# Fitting an antibody to a thioredoxin family protein

The surface our binder covers is a helix, the loop leading into it, and a neighboring loop that runs into a second helix. It belongs to a thioredoxin family protein from Actinomycetota, and it mixes several arginines with a nonpolar stretch around a tryptophan.

Target sequence: MKAAQESVRAQVAKRSGKPALIFVGRKRSGPSRRMESLVAWVKVTQKKSLRVVDVDADTNPALVQKLGISMVPALVLVKNRRVLGRLEGRATGRQIDDLIRPHL

The binder is an antibody Fv, which starts as: VH: QVQLQQSGPELVKPGASVKISCKASGYRFIHYEINWVKQRPGQGLEWIGRILTFNGKTNYSEKFKGKATLTADKSSSTAYMHLSSLTSVDSAVYFCARGSEFYDDEDIFDYWGQGTSVTVSS VL: DILLTQSPAILSVSPGERVSLSCRASQSVDNYLHWYQQRTNGSPRPLIKYATQSMSGIPSRFSGSGSGTDFTLNINSVESEDIADYFCQQTYDYDVTFGAGTKLELK

Modelled complex:
Amino acid sequence: MKAAQESVRAQVAKRSGKPALIFVGRKRSGPSRRMESLVAWVKVTQKKSLRVVDVDADTNPALVQKLGISMVPALVLVKNRRVLGRLEGRATGRQIDDLIRPHL
Amino acid sequence: QVQLQQSGPELVKPGASVKISCKASGYRFIHYEINWVKQRPGQGLEWIGRILTFNGKTNYSEKFKGKATLTADKSSSTAYMHLSSLTSVDSAVYFCARGSEFYDDEDIFDYWGQGTSVTVSS
Amino acid sequence: DILLTQSPAILSVSPGERVSLSCRASQSVDNYLHWYQQRTNGSPRPLIKYATQSMSGIPSRFSGSGSGTDFTLNINSVESEDIADYFCQQTYDYDVTFGAGTKLELK
């Protein structure tokens, strides 16, 4: 048996010296599908400066509530357990860049 | 100028497989997704799925899971669709189409290939 | 899947007439509704994105309206080059779907 993957909660809480971009989405959602592509692009292009954590809203309701998310898809930028910013709803690439760039 | 050039017509027997190519030029291939669409006479257009060219991630229509497999080769700027276990209902024209640049947050398919005819003969 | 119903299936008009092509969705797609033109033996090309926004280079006689479930493509003054099939597409849902199309003919 392979070791179990680190839980989503543990990934969010992880200390690494980098901010974490938390993407909260829902399976089989059109808006989430588009955001998946944007977030995947950010993950590749900002790999050295940013962690990306994917959260399924339906299987992680307690974490969604703790993060204060009212609309999915959503992005929450955190570092050392502090929220640096957020975007709720379907976001543009420019909005995502404006969220993350000040903290890279 | 943006162009998507697809491979030529395929005439195949039931049970066979085909692999259709879609070669992109005139833009930065890894900045845009590639979508695939099926068109049968009188049936309109059906979305098959899309591939993110920079990392190979795919999303498929439920109807085409198990039927279609999408891949991309960044070095040749070419997307591929493999269709397996062909039957008469798979006879159609297949298009590749470019989605918008990833940062544009648009869902429109702005440029389309010329189409590839696949005919499954009994 | 979200069903898109286009009407009429075939529309015959004289040059210069104003035409309206209907697309109705089985559930709300907000403004994630797009219009494409496909000429005989050609590939689709986009005309209108997000229900109302004209694509670059598209003649001003084309316009779109609607939101939610009821959408319309208008051609202010039909020209012979407009003879084509017209399809609506929704991208609201995970599974992208298209209408069956309206064939535009000149009398």
């Amino acid at each position: 048996m392979k070791a179990a993957q680190e839980s989503v909660r543990a990934q969010v809480a992880k200390r690494s010296g980098k901010p974490a971009l938390i993407f909260v989405g829902r399976k089989r959602s059109g808006p989430s599908r588009r955001m998946e592509s944007l977030v995947a692009w950010v993950k590749v292009t900002q790999k050295k400066s940013l962690r990306v954590v994917d959260v399924d809203a339906d299987t992680n309701p307690a974490l969604v509530q703790k993060l204060g998310i009212s609309m999915v898809p959503a992005l929450v930028l955190v570092k050392n357990r502090r929220v640096l910013g957020r975007l709720e709803g379907r976001a543009t690439g420019r909005q995502i860049d404006d969220l993350i760039r000040p903290h890279l | 100028q943006v162009q998507l050039q697809q491979s030529g017509p395929e005439l195949v027997k039931p049970g066979a497989s085909v692999k259709i190519s879609c070669k992109a030029s005139g833009y930065r291939f890894i900045h845009y997704e590639i979508n695939w669409v099926k068109q049968r006479p009188g049936q309109g257009l059906e979305w098959i799925g899309r591939i993110l060219t920079f990392n190979g991630k795919t999303n498929y229509s439920e109807k085409f899971k198990g039927k279609a497999t999408l891949t991309a080769d960044k070095s040749s700027s070419t997307a591929y669709m493999h269709l397996s276990s062909l039957t008469s209902v798979d006879s159609a024209v297949y298009f590749c189409a470019r989605g918008s640049e990833f940062y544009d947050d648009e869902d429109i398919f702005d440029y389309w290939g010329q189409g590839t005819s696949v005919t499954v003969s009994s | 899947d979200i069903l898109l119903t286009q009407s009429p299936a075939i529309l015959s008009v004289s040059p210069g007439e104003r035409v309206s092509l209907s697309c109705r969705a089985s559930q709300s797609v907000d403004n994630y509704l797009h219009w494409y033109q496909q000429r005989t033996n050609g590939s689709p090309r986009p005309l209108i994105k997000y229900a109302t926004q004209s694509m670059s280079g598209i003649p001003s006689r084309f316009s779109g309206s609607g939101s939610g479930t009821d959408f319309t493509l208008n051609i202010n003054s039909v020209e012979s080059e407009d003879i084509a099939d017209y399809f609506c597409q929704q991208t609201y849902d995970y599974d992208v779907t298209f209408g069956a199309g309206t064939k535009l003919e000149l009398k």

The prefixes H: and L: mark its heavy and light chains, and residues without a prefix belong to the target. Numbering runs sequentially along each chain, not by an antibody scheme. Nothing here is measured at the bench: every structure and every effect on binding comes from a model. Each step is compared with the reference, the best design up to that point.

## 1. H:L52F

What does H:L52F do to binding? It is predicted to weaken it. In CDR-H2, H:L52 rests against S37 on the first helix. With phenylalanine there, the model cannot place the binder reliably, so the new contacts are unknown. A rigid ring may be too bulky for a space that suits leucine.

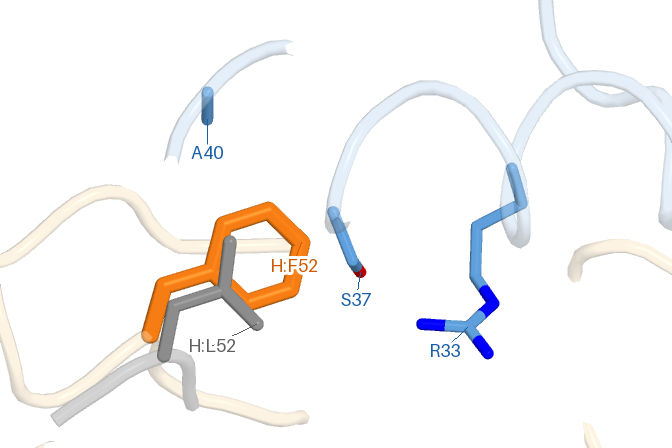
H:L52F beside R33, S37 and A40, with the old side chain gray, the new one orange and target residues blue. In every panel, a dashed line is a polar contact in that particular model; a bond that most other predictions lack is treated as absent in the text.

## 2. L:Y92F and L:V96A

Is the pair L:Y92F and L:V96A a gain or a loss for predicted binding? Seemingly neither. Both CDR-L3 positions stay on the fringe: L:92 grazes G30 and P31, and now R90, while L:96 still brushes R33. Although H:Y103 picks up contact with D97, trimming a hydroxyl and two methyl groups makes little net difference, and we keep the starting design.

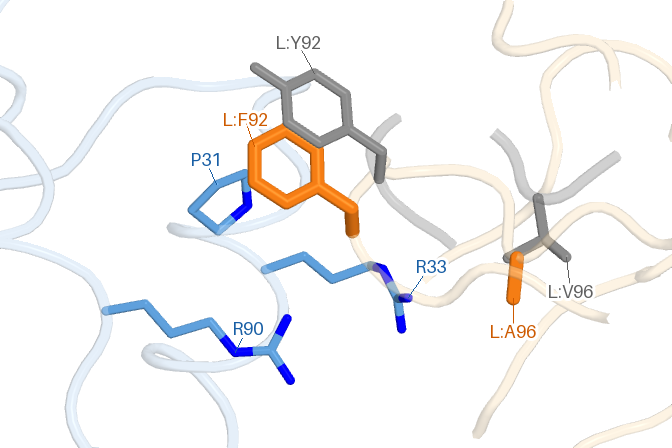
L:Y92F and L:V96A with P31, R33 and R90.

## 3. H:I30T and H:N55K

After H:I30T and H:N55K, does the binder attach better? No, it is expected to attach less well. Before and after, H:30 in CDR-H1 only skims W41, and H:55 in CDR-H2 only skims A40. Adding a positive charge against an arginine-rich target might be costly, but the contacts explain nothing, and we cannot single out either substitution.

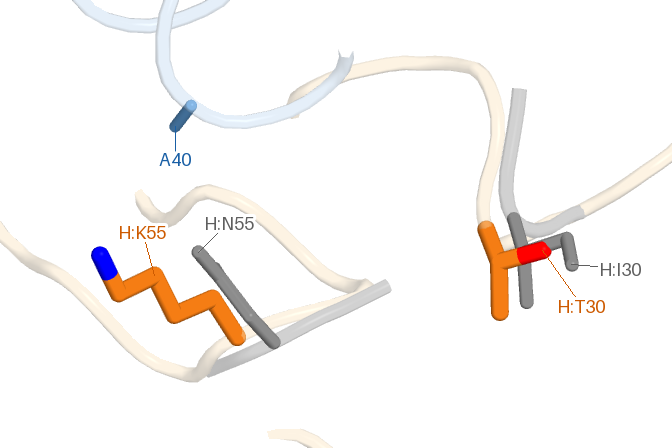
H:N55K and H:I30T, with A40 drawn.

## 4. L:D93M

Does L:D93M make the binder less effective? Yes, according to the prediction, which also leaves the pose uncertain. This CDR-L3 aspartate makes only glancing contact with R28, G30 and R33. Charges attract at a distance, however, so neutral methionine plausibly gives up a useful pull on the two arginines.

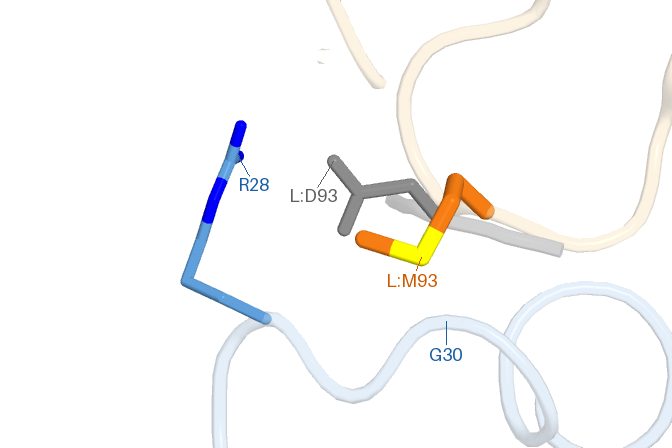
L:D93M near R28 and G30.

## 5. H:F54G

Does H:F54G give the target a stronger partner than the reference? No, a far weaker one in the model, with no dependable pose. The CDR-H2 ring lies across A40, W41 and V44, the helix's nonpolar patch. Glycine has no side chain to cover that patch and may also loosen the loop, so we infer that H:F54 is an anchor.

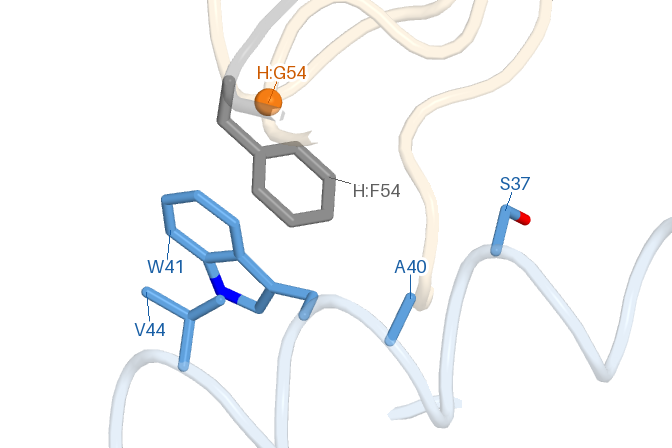
H:F54G laid onto the earlier design's pose, with S37, A40, W41 and V44.

## 6. H:R50K

What does H:R50K do to binding? The computed binding weakens, and the pose becomes doubtful. Despite their like charges, H:R50 in CDR-H2 lies against R33 and hydrogen-bonds to its backbone. Lysine keeps the charge but lacks the flat guanidinium group, so it may retain the repulsion while losing the fit.

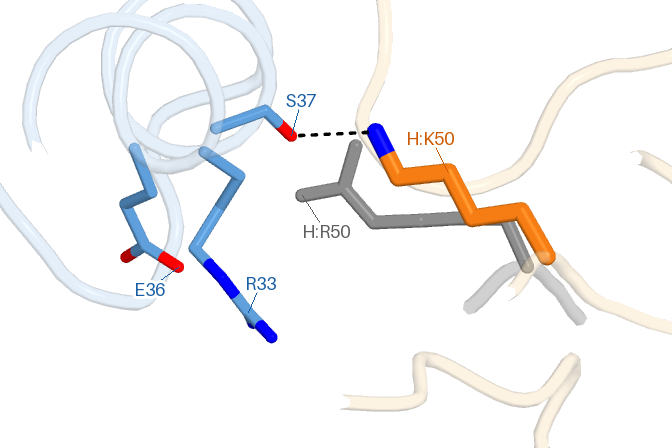
H:R50K with R33, E36 and S37.

## 7. H:D105N

Would you call H:D105N a gain or a loss? A gain, the model suggests. In CDR-H3, the aspartate touches T92 and forms a salt bridge with R90. Asparagine gives up both and settles against L38, while H:Y103 gains contact and a hydrogen bond with D97. A neutral amide is easier to bury beside leucine than a carboxylate, which may outweigh the lost bridge. This design becomes the reference.

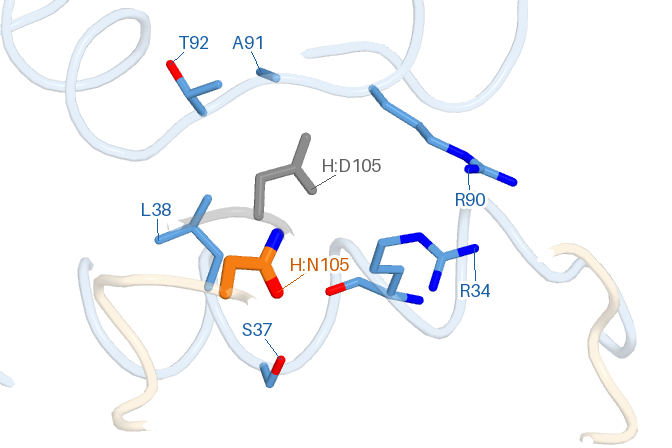
H:D105N among R34, S37, L38, R90, A91 and T92.

## 8. H:D104S

Does the binder hold on better after H:D104S? No, its predicted hold is poorer. Neither residue makes lasting contact with the target from this CDR-H3 position. Elsewhere, H:E33 gains a salt bridge with R34, while L:T91 loses its backbone hydrogen bond to R34 and L:Y94 leaves S29. The aspartate may shape the loop or supply general attraction, but the contacts do not settle the cause.

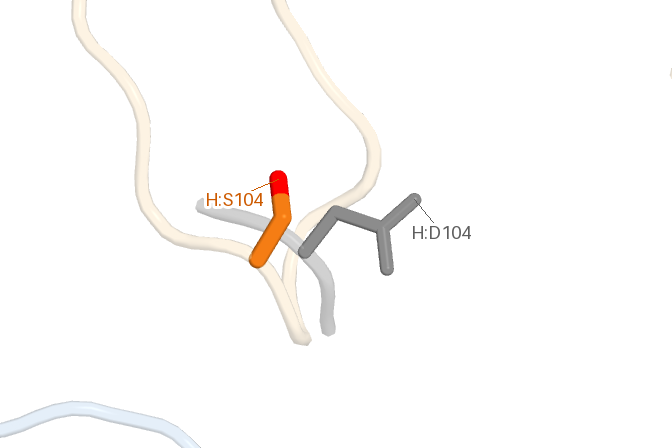
H:D104S, with no target residue near enough to draw.

## 9. H:F102I

Is the binder less effective with H:F102I? No, it is modelled as about equally effective. This CDR-H3 position trades S37 for L38 and keeps W41. H:Y103 reaches R94, but H:R50 loses its hydrogen bond to R33 and H:F54 loses V44. The gains and losses appear to cancel, and the reference stands.

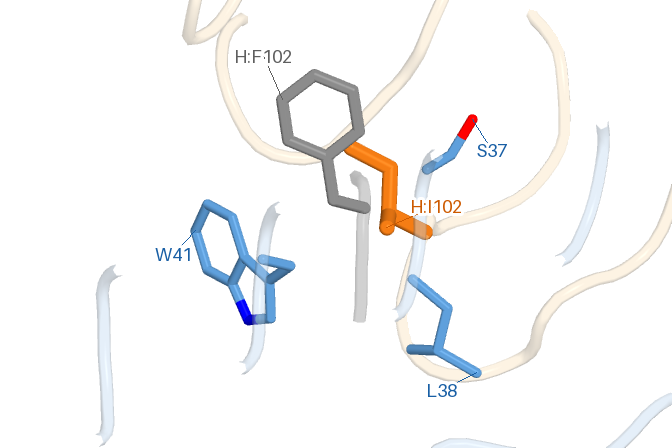
H:F102I against S37, L38 and W41.

## 10. L:Y94E

Does L:Y94E offer the target a stronger partner? No, the prediction is for a weaker one. The CDR-L3 tyrosine lies along R28, S29 and R33. Glutamate forms a salt bridge with R33 and a backbone hydrogen bond with G30, but the pose shifts. H:R50 loses its hydrogen bond to R33 and moves against the positive R34, and H:N59 lets go of R33. The rearrangement seems to cost more than the new bonds return.

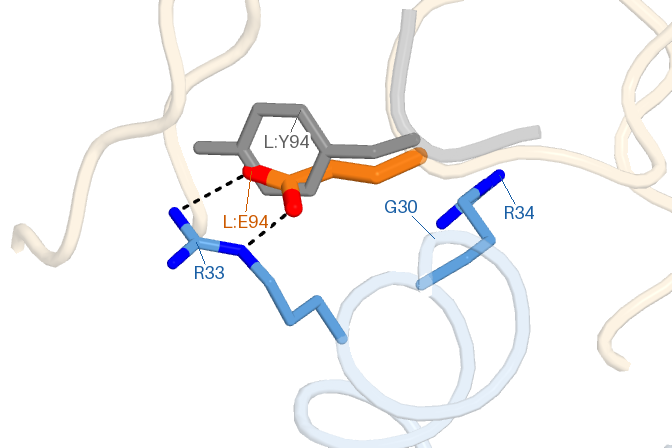
L:Y94E with G30, R33 and R34, the old binder laid onto the new pose.

## 11. H:Y103L

How does H:Y103L affect binding? We expect it to weaken. From CDR-H3, the tyrosine reaches G93 and D97 on the second helix and hydrogen-bonds to D97. Leucine touches W41 and makes a backbone hydrogen bond with G93, but has no polar tip for D97. That loss may matter, as may H:D107 slipping away from R34.

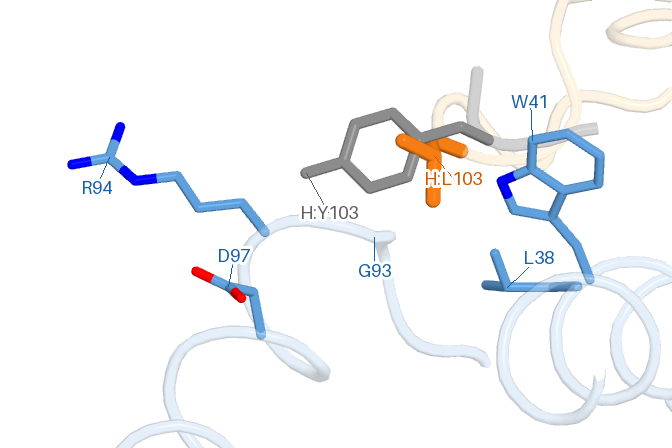
H:Y103L with L38, W41, G93, R94 and D97.

## 12. L:D95W

Is L:D95W a gain or a loss? Seemingly a loss for predicted binding. The CDR-L3 aspartate forms a salt bridge with R28, whereas tryptophan finds no stable contact. H:R50 also loses its hydrogen bond to R33, and H:N59 its contact there. The large ring probably disturbs its surroundings as well as removing a useful charge.

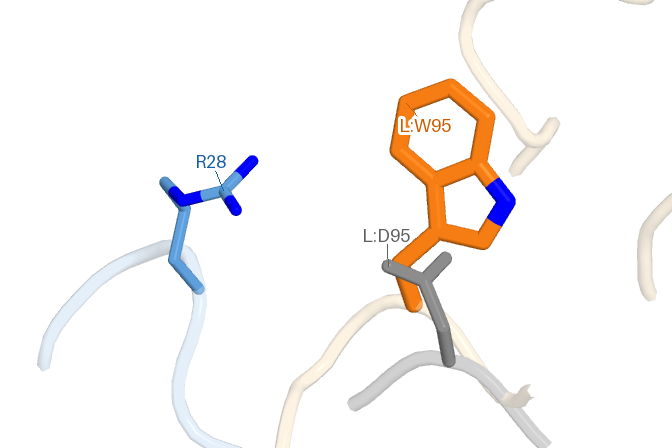
L:D95W near R28.

## 13. L:Y94D

Does the binder attach better after L:Y94D? No, less well in the calculation. Like glutamate, aspartate bridges to R33 and hydrogen-bonds with the G30 backbone, and again the pose shifts. H:R50 loses its bond to R33 and meets R34, while H:F54 loses V44. Acids of both lengths fare alike, suggesting that a negative charge here draws the binder out of register.

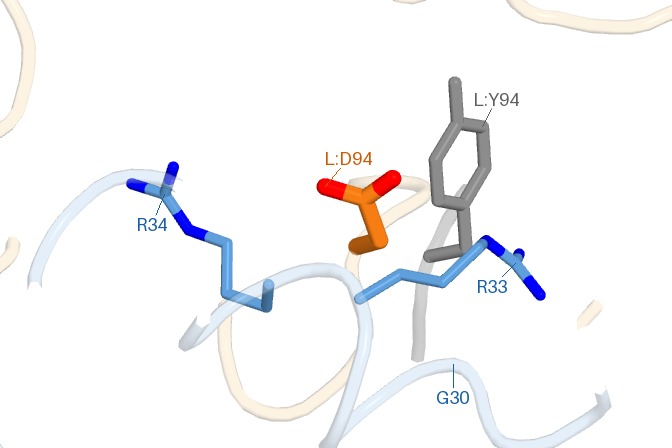
L:Y94D with G30, R33 and R34, the old binder laid onto the new pose.

## 14. L:Y92R and L:Y94S

Do L:Y92R and L:Y94S together make the binder less effective? No, it is predicted to be more effective. At L:92, a backbone hydrogen bond to R34 gives way to one with the G30 backbone. Serine at L:94 keeps contact with R28 and R33, keeps the backbone bond to R33, and adds one with the R28 backbone. Elsewhere, H:E33 bridges to R34, H:I30 meets W41 and H:Y103 meets L38, although H:R50 loses its hydrogen bond to R33.

A small, neutral residue may let CDR-L3 lie closer to the target's loop, but we cannot divide the credit. Both substitutions enter the reference.

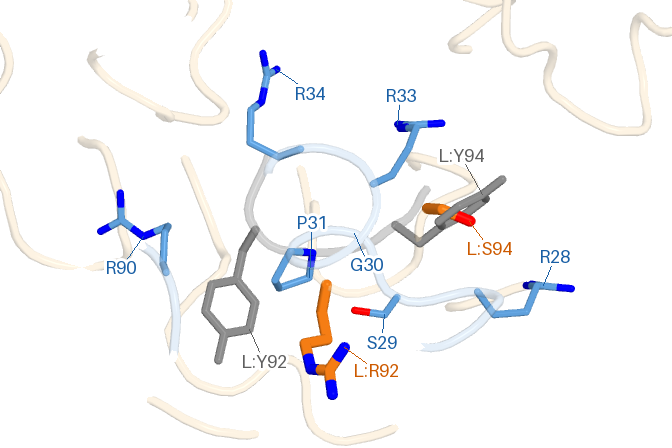
L:Y94S and L:Y92R along R28, S29, G30, P31, R33, R34 and R90.

## 15. L:Y50W and L:R92T

Does the target get a stronger partner from L:Y50W with L:R92T? No, a weaker one by prediction. In CDR-L2, tryptophan leans on R90 as tyrosine does, and threonine at L:92 keeps the backbone bond with G30. Salt bridges even appear from H:D107 to R90 and from L:D95 to R28. These contacts do not account for the decline, and either substitution could be responsible.

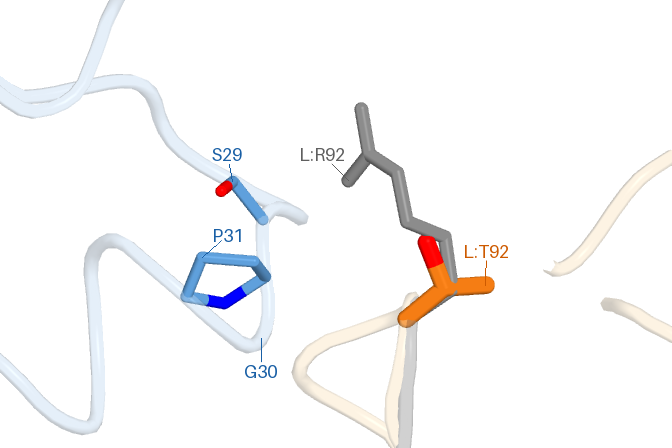
L:R92T beside S29, G30 and P31.

## 16. H:Y103F

What does H:Y103F do to binding? The model has it weakening. Phenylalanine keeps the backbone bond with G93 and touches R94, but loses L38, W41 and D97. Since only a hydroxyl is removed, its hydrogen bond to D97 probably helps hold the ring in place.

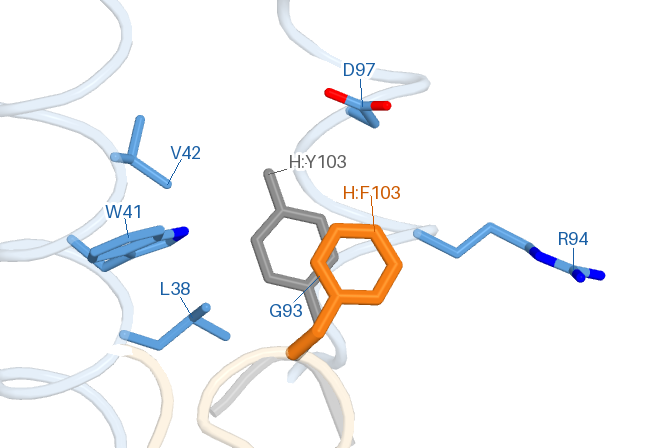
H:Y103F with L38, W41, V42, G93, R94 and D97.

## 17. H:F102I

On the present reference, is H:F102I a gain or a loss? A predicted gain. Here phenylalanine only grazes L38 and W41, whereas isoleucine sits against S37 and L38. H:E33 adds a salt bridge with R33 and a hydrogen bond to S37, and H:Y103 reaches R94, though contacts from H:I30 to W41, H:W47 to R33 and H:F54 to V44 disappear.

The same substitution makes no clear difference in step 9, so its value appears to depend on the CDR-L3 pair adopted since. We carry it forward.

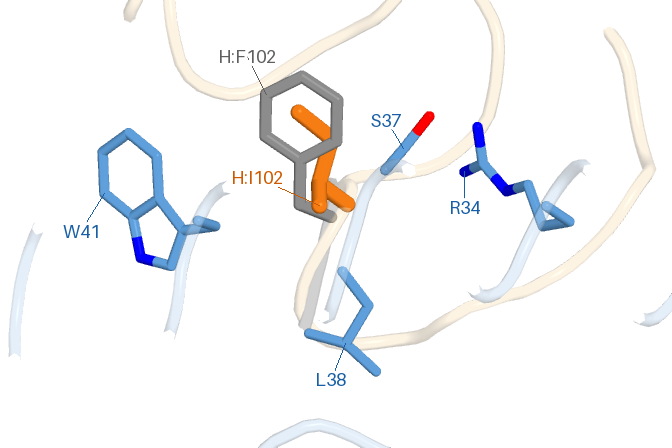
H:F102I with R34, S37, L38 and W41.

## 18. H:Y103L and H:E106D

After H:Y103L and H:E106D, does the binder attach better? No, the modelled attachment is about as before. Leucine keeps the backbone bond with G93 and touches W41, but gives up the hydrogen bonds to D97 and the R94 backbone. Also in CDR-H3, H:106 keeps its backbone bond to R34, and H:E101 gains one. H:Y103L alone is unfavorable in step 11, so either H:E106D or the altered surroundings may compensate. The reference stays.

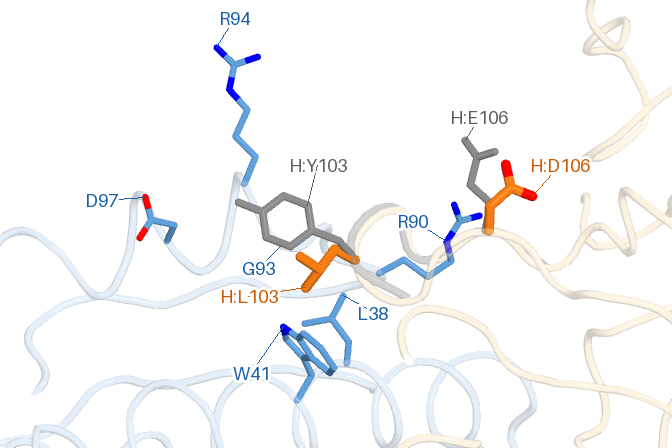
H:Y103L and H:E106D with L38, W41, R90, G93, R94 and D97.

## The resulting design

The best design comes from step 17 and carries H:F102I, H:D105N, L:Y92R and L:Y94S. It is predicted to bind far better than the start, and the model is confident about its interface.

Its sequences are: VH: QVQLQQSGPELVKPGASVKISCKASGYRFIHYEINWVKQRPGQGLEWIGRILTFNGKTNYSEKFKGKATLTADKSSSTAYMHLSSLTSVDSAVYFCARGSEIYDNEDIFDYWGQGTSVTVSS VL: DILLTQSPAILSVSPGERVSLSCRASQSVDNYLHWYQQRTNGSPRPLIKYATQSMSGIPSRFSGSGSGTDFTLNINSVESEDIADYFCQQTRDSDVTFGAGTKLELK

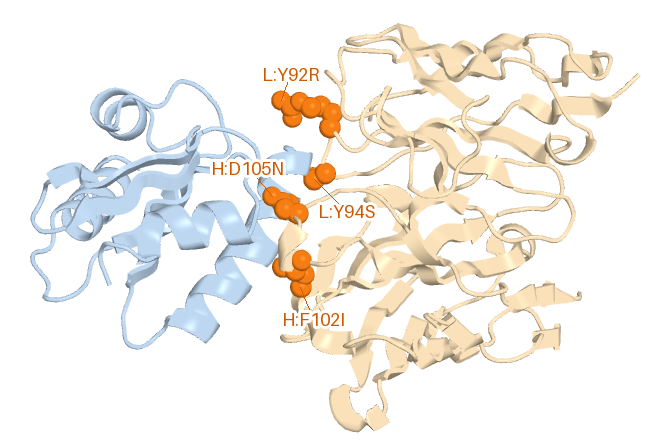
The whole final complex, with the target pale blue, the binder pale orange and side chains that differ from the start as orange spheres.

## What this target wants

Along the first helix, the predictions favor well-fitted nonpolar side chains: an aromatic ring at H:54 over A40 and W41, leucine at H:52 against S37 and, with the revised CDR-L3, isoleucine at H:102 against S37 and L38. They favor neutral asparagine at H:105, which ends up touching L38 and hydrogen-bonding with R90 and A91. Tyrosine at H:103 ties in G93, R94 and D97, though leucine is tolerated in one combination.

Around the arginines, they favor arginine over lysine at H:50, and serine at L:94 paired with arginine at L:92, both bonding backbone to backbone with the target's loop. Acids serve in particular places: in the final model, H:E33 bridges to R33 and R34, while L:D1 and L:D93 bridge to R28. The aspartates at L:95 and H:104 also seem worth keeping.

The predictions argue against stripping the ring from H:54, adding bulk at H:52 or L:95, and placing an acid at L:94. Even on a surface this positive, an extra salt bridge appears to be a poor bargain when it unsettles the surrounding fit.